User: A methionine on a short helical stretch sits beside acidic loops on my target, a blue (type 1) copper domain-containing protein from Hyphomicrobiales. How does my 64-residue minibinder meet this site?

Target: MNSKLAILAIFFTTSAFAAGEHAGSHDEFAVGTPGNASDAARTVEVELTETEDGQMVFKPDSVDVKRGETIRFMLHNTGELEHEFVLGKHEKLMDHKKEMMSQMDMKHDDPNAAFLAPGAKAELVWTFTNSGDFQFACLIPGHFESGMVGALVVTEDTAETN

Starting binder: QSKFEKGLEYFHRLFTIKGSLTPEVNKEIKDYYDILPEEEQEEFLKELAKIKYLYKKRRRRRRQ

This is the structural model for those sequences.
Amino acid sequence: MNSKLAILAIFFTTSAFAAGEHAGSHDEFAVGTPGNASDAARTVEVELTETEDGQMVFKPDSVDVKRGETIRFMLHNTGELEHEFVLGKHEKLMDHKKEMMSQMDMKHDDPNAAFLAPGAKAELVWTFTNSGDFQFACLIPGHFESGMVGALVVTEDTAETN
Amino acid sequence: QSKFEKGLEYFHRLFTIKGSLTPEVNKEIKDYYDILPEEEQEEFLKELAKIKYLYKKRRRRRRQ
């Protein structure tokens, strides 16, 4: 008596290919996807700097976005220190901050981020595909704690329909 | 004198003497951070970043 034949498990493995305008669009980019500057609805200029008393700030520290917009961020570090501009949900940013504390020489080369030496300028173009409360932050140790975080709120694109 | 205050004094002096942060200094900062009470860890990093800023600001002015 027996058993047979157990065709009990057929596992299909599928190769996933990153395609489209940009790879890396799985869940770690809940904030959206990289965009093209030619599609940008507007340009937002962001200064990265320090205050006289040693806080670290973005100016502005709040940006409102409509879901589906592509924003061209023009970043300028006018300060004395290196800074970052990293887009994401709060908890993902905190995970990255912990990683940077564990490996203080770790570089961040993800598409949702820019690293700026003193005086540097950078462009980051992003399409915000999901509504929600997001942030931009500097994750260099001590900088987030010194105030280097901004709010990025993405709202549904139905606000002006009467 | 608390461990927090001792750490700030040590790294302030180390930064002043060496004039820059290196991977070795960064490791020392991490190791010291790890022994501090959790509620002091963020303030410690914040104060060190302020010290670094003030030092770089002063060095830039002297070069001009």

Advisor: That methionine, target Met101, touches the binder's second and third helices. The third also runs past target Glu145, Met56, Leu81 and Glu80. Every structure and binding verdict here comes from computation, not experiment.

User: What do the binder mutations Lys30→Asp, Lys46→Tyr and Lys50→Leu do?

Advisor: The predicted effect is strongly negative. Originally, Lys30 touches target Met101, Lys46 meets target Glu145, and Lys50 grazes target Asp53. The variant cannot be placed reliably; losing positive charge against an acidic surface may be why.

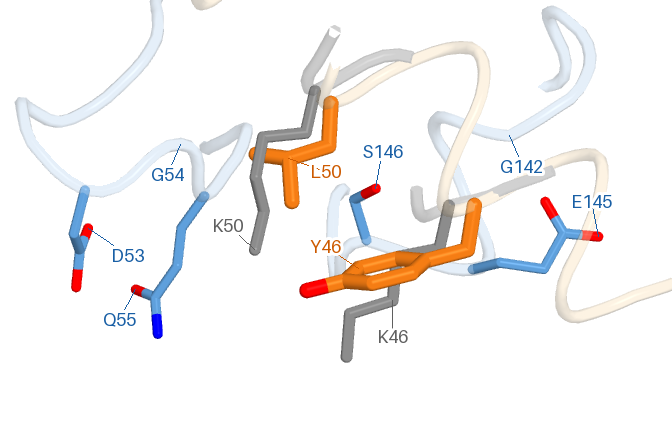
Lys46→Tyr and Lys50→Leu near target Asp53 and Glu145, with old side chains gray, new ones orange and target residues blue. The close-ups each come from a single predicted structure, whose polar contacts are dashed; a bond that most other predictions lack is treated as absent in the text.

User: And Tyr33→Thr, Lys46→Asn and Tyr53→Leu?

Advisor: This variant is predicted to bind far worse than the start. Tyr33 normally rests against target Met101, while Tyr53 hydrogen-bonds to the backbone of target Thr51, which leucine's side chain cannot do. No dependable complex emerges to show new contacts.

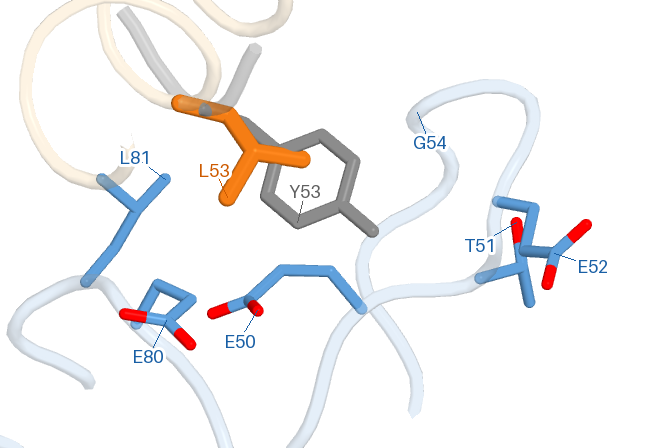
Tyr53→Leu amid target Glu50, Thr51, Glu80 and Leu81.

User: What about Glu42→Gln, Ala49→Gln and Lys50→Leu?

Advisor: Predicted binding is far worse, so the start remains the current lead. Ala49 sits against target Met56 and Gly142, where glutamine may not fit, though the variant's placement is too uncertain to confirm that.

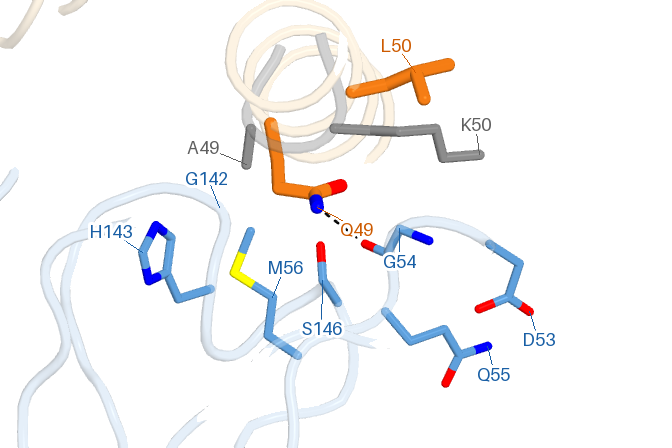
Ala49→Gln and Lys50→Leu near target Met56 and Gly142.

User: Leu54→Phe with Lys56→Arg?

Advisor: The predicted effect is positive, and this becomes the current lead. On the third helix, Phe54 reaches target Asp53, where leucine had no lasting contact. Arg56 keeps lysine's contact with target Leu81, adding a salt bridge to target Glu82 and a hydrogen bond to target Glu80's backbone. Arginine's broad, charged tip plausibly serves both partners at once.

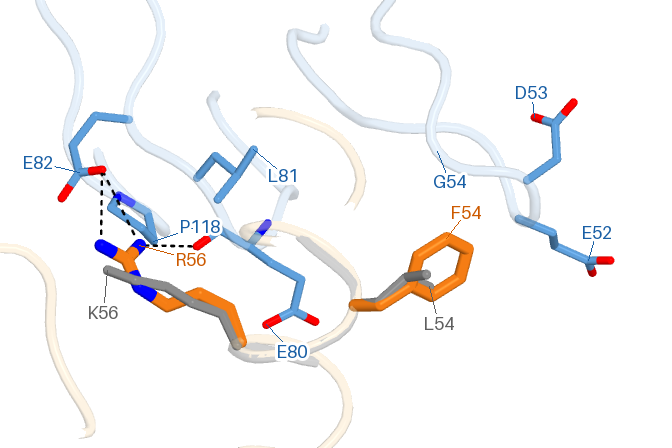
Leu54→Phe and Lys56→Arg with target Asp53, Glu80, Leu81 and Glu82.

User: How do Ile29→Thr and Glu38→Pro fare?

Advisor: The variant is predicted to bind worse than the current lead. Thr29 newly touches target Met104, position 38 stays off the interface, and Lys57 gains a salt bridge to target Glu52. These contacts don't explain the decline.

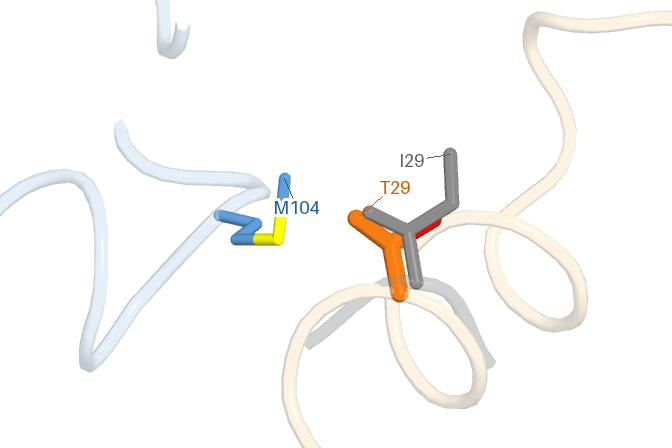
Ile29→Thr beside target Met104.

User: Asn26→Gln, Tyr53→Gly and Lys57→Thr?

Advisor: Together they have a large negative predicted effect. Glycine gives up all of Tyr53's contacts, the binder shifts, and Arg56 loses its backbone hydrogen bond. Gln26 bonds to target Met104's backbone and Thr57 meets target Phe115, apparently without compensating.

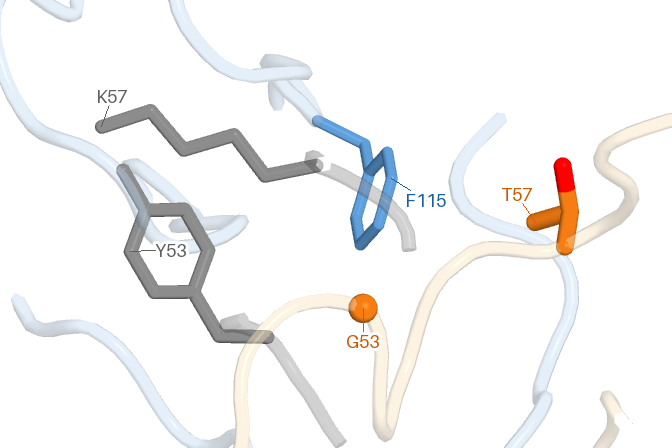
Tyr53→Gly and Lys57→Thr with target Phe115, the old binder overlaid on the new pose.

User: What happens with Lys30→Tyr, Phe54→His and Lys57→Asn?

Advisor: Much worse binding is predicted. Tyr30 keeps target Met101 but trades target Ser102 for Pro141, and His54 leaves target Asp53. The binder moves, perhaps to accommodate the tyrosine, and Tyr53 loses target Glu80.

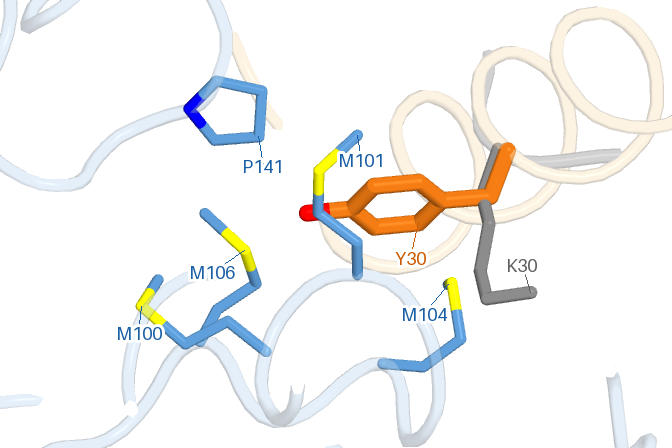
Lys30→Tyr near target Met101 and Pro141, the old binder overlaid on the new pose.

User: Arg56→Pro and Arg60→Lys?

Advisor: The predicted effect is sharply negative. In the current lead, these arginines form salt bridges with target Glu82 and Glu80, respectively. The variant has no trustworthy docking arrangement; proline removes a charge and may also distort the helix.

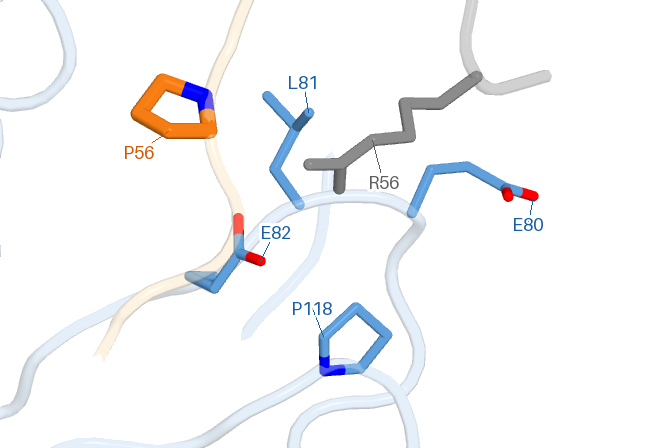
Arg56→Pro near target Glu80, Leu81 and Glu82, the variant overlaid on the earlier pose.

User: How about Lys46→Ala and Lys52→Leu?

Advisor: Predicted binding is essentially unchanged, and the current lead stays. Ala46 still touches target Glu145, though not Ser146, and Leu52 preserves the contact with target Leu81. Neither lysine's charge seems essential in this design.

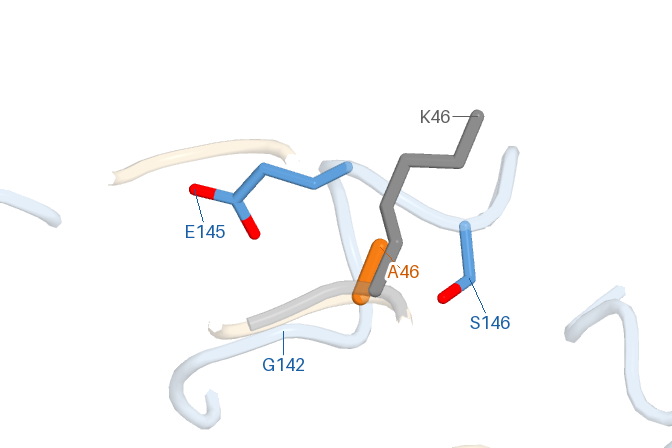
Lys46→Ala beside target Glu145 and Ser146.

User: Pro23→Ser, Glu42→Gln and Lys57→Phe?

Advisor: This combination is predicted to bind much worse. Gln42 removes a negative charge beside target Glu145, Ser23 brushes target Asp105, and Phe57 loses lysine's glancing contacts. Arg56's salt bridge to target Glu82 also disappears, which may contribute.

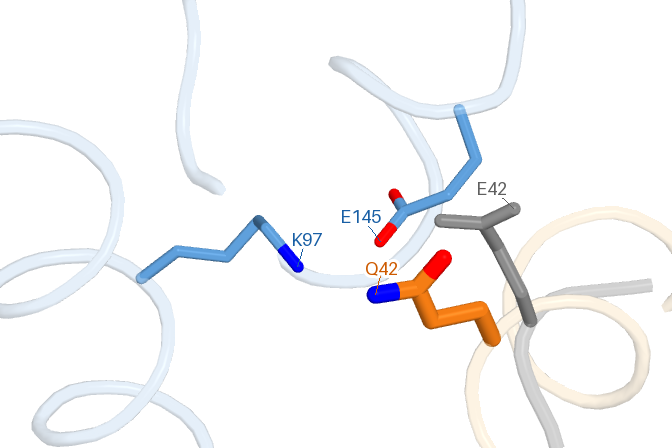
Glu42→Gln with target Lys97 and Glu145.

User: What about Asn26→Trp, Lys27→Phe and Lys30→Ser?

Advisor: The variant is predicted to bind better, so all three second-helix mutations join the current lead. Asn26 touched only target Met104; Trp26 lies against target Met101 and Met104 and hydrogen-bonds to the former's backbone. Flexible methionines suit a broad aromatic ring. Phe27 makes no lasting contact, and Ser30 gives up lysine's. Elsewhere, Leu21 reaches target Pro141, Pro23 meets target Met104, and Lys52 hydrogen-bonds to target His143. The mutations arrive together, so their shares are unresolved.

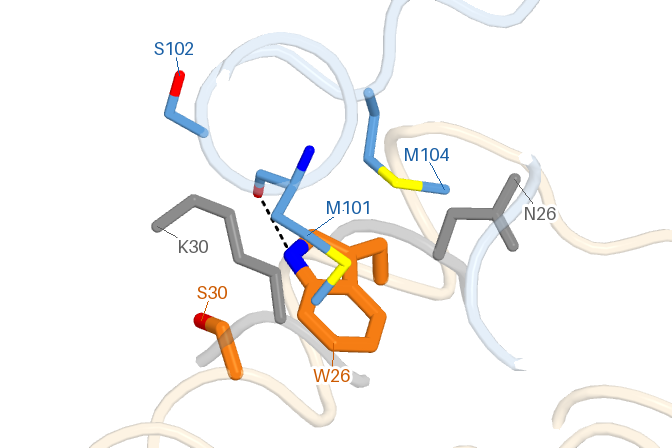
Asn26→Trp and Lys30→Ser beside target Met101, Ser102 and Met104.

User: Lys52→Glu with Phe54→Glu?

Advisor: Here the predicted effect is negative. Glu52 retains the contacts with target Leu81 and His143, while Glu54 loses target Asp53. Extra negative charge near the target's acidic loops is a plausible cost.

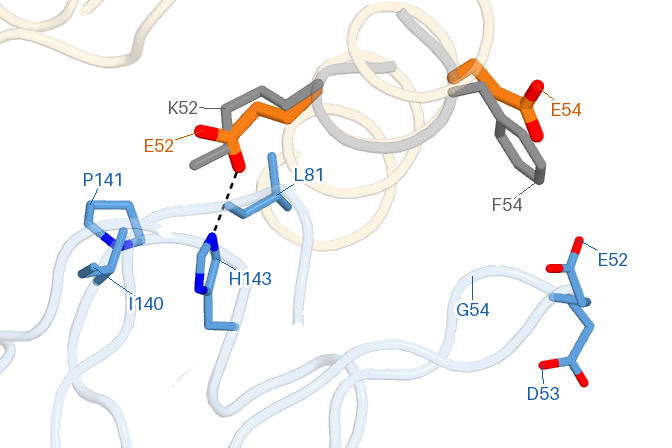
Lys52→Glu and Phe54→Glu near target Asp53, Leu81 and His143.

User: Trp26→Lys and Glu42→Val?

Advisor: Binding is predicted to be far worse. Val42 still touches target Glu145, but Lys26 holds neither methionine. Leu21 loses target Pro141 and Lys52 loses target His143, suggesting that tryptophan helps seat other binder residues.

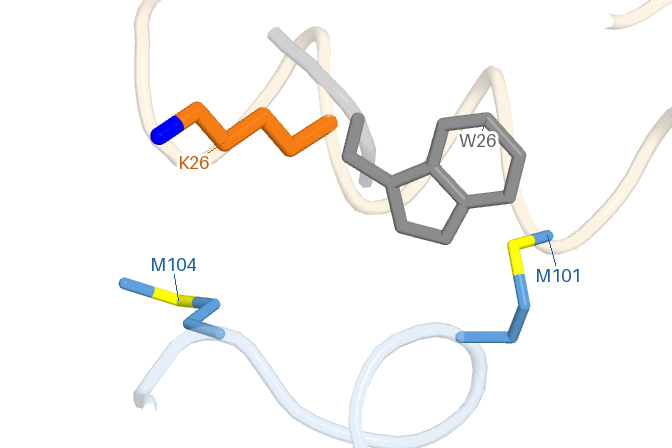
Trp26→Lys beside target Met101 and Met104.

User: What do Phe54→Glu and Arg63→Asn do?

Advisor: Their predicted effect is about neutral, and neither is kept. Position 54 loses target Asp53, while position 63 stays out of contact. Phe54 thus looks dispensable, which points to Lys52→Glu as the likelier cost in the double-glutamate variant.

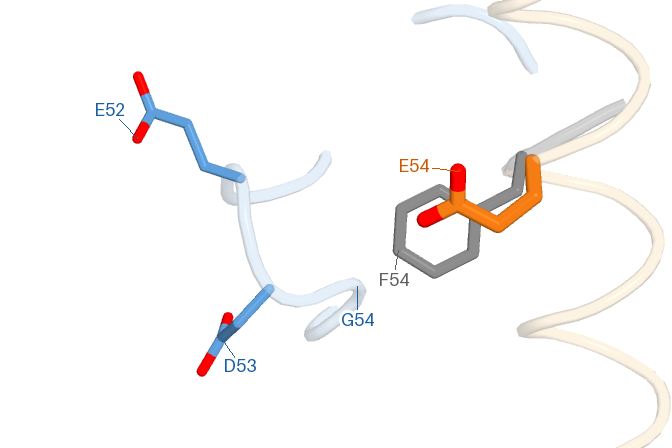
Phe54→Glu near target Glu52, Asp53 and Gly54.

User: Ile17→Ala, Trp26→Lys and Arg59→Gln?

Advisor: The predicted effect is heavily negative. Positions 17 and 59 lie off the interface before and after. Lys26 touches target Met104 but not Met101, and although Ser30 picks up a bond to the latter's backbone, the recently gained contacts of Leu21, Pro23 and Lys52 vanish.

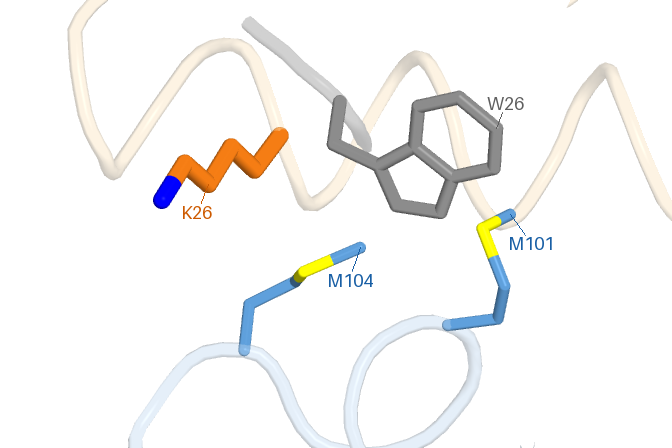
Trp26→Lys with target Met101 and Met104.

User: And Ser30→Ile with Glu42→Val?

Advisor: That variant is predicted to bind far worse. Ile30 gains contact with target Met101, while Val42 only skims target Glu145. The binder shifts, separating Ala49 from target Met56, Lys52 from target His143 and Tyr53 from target Glu50. Branched bulk at position 30 may displace it, though valine could contribute.

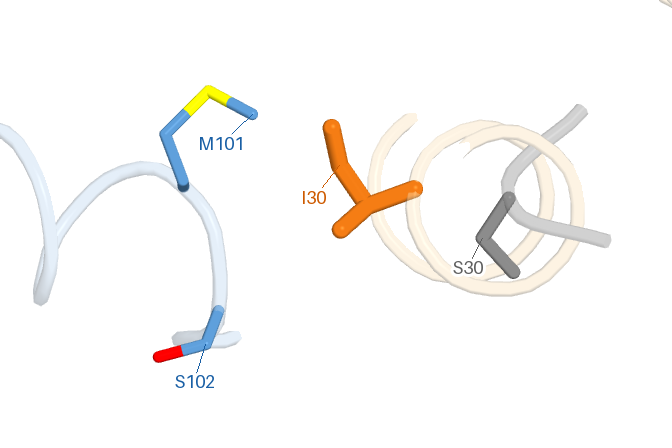
Ser30→Ile beside target Met101 and Ser102.

User: Lys18→Glu, Trp26→Lys and Arg63→Asn?

Advisor: A large negative effect is predicted. Positions 18 and 63 remain out of contact, and Lys26 keeps only target Met104. Leu21, Pro23 and Lys52 again lose contacts, despite a new salt bridge from Lys52 to target Glu82. All three Lys26 variants fare similarly, implicating the missing tryptophan.

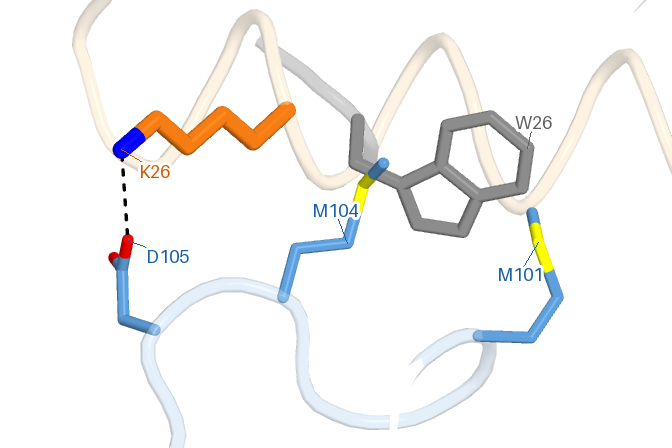
Trp26→Lys near target Met101, Met104 and Asp105.

User: Which design is best overall?

Advisor: The one carrying Asn26→Trp, Lys27→Phe, Lys30→Ser, Leu54→Phe and Lys56→Arg. It is predicted to bind far better than the start, with a confidently modelled interface.

Final binder: QSKFEKGLEYFHRLFTIKGSLTPEVWFEISDYYDILPEEEQEEFLKELAKIKYFYRKRRRRRRQ

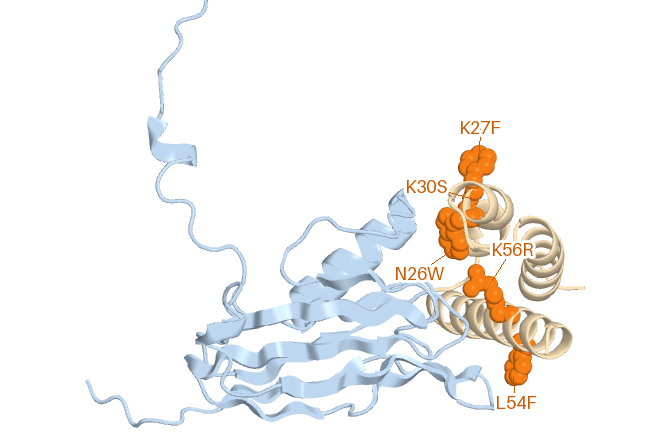
The final complex, with the target pale blue, the binder pale orange and side chains that differ from the start as orange spheres.

User: What does this target want from a binder?

Advisor: The predictions favor tryptophan at binder position 26, covering target Met101 and Met104, with nonpolar support from Leu21, Pro23, Tyr33 and Leu45. Along the third helix, they favor a small residue at 49, tyrosine at 53 for packing and a backbone hydrogen bond, and arginines at 56 and 60 facing target Glu82 and Glu80. Lys52 supplies a hydrogen bond to target His143, while position 54 appears tolerant.

They argue against lysine at 26, tyrosine or isoleucine at 30, an acid at 52, and helix-disrupting glycine at 53 or proline at 56. Because every variant combines mutations, these preferences remain inferences.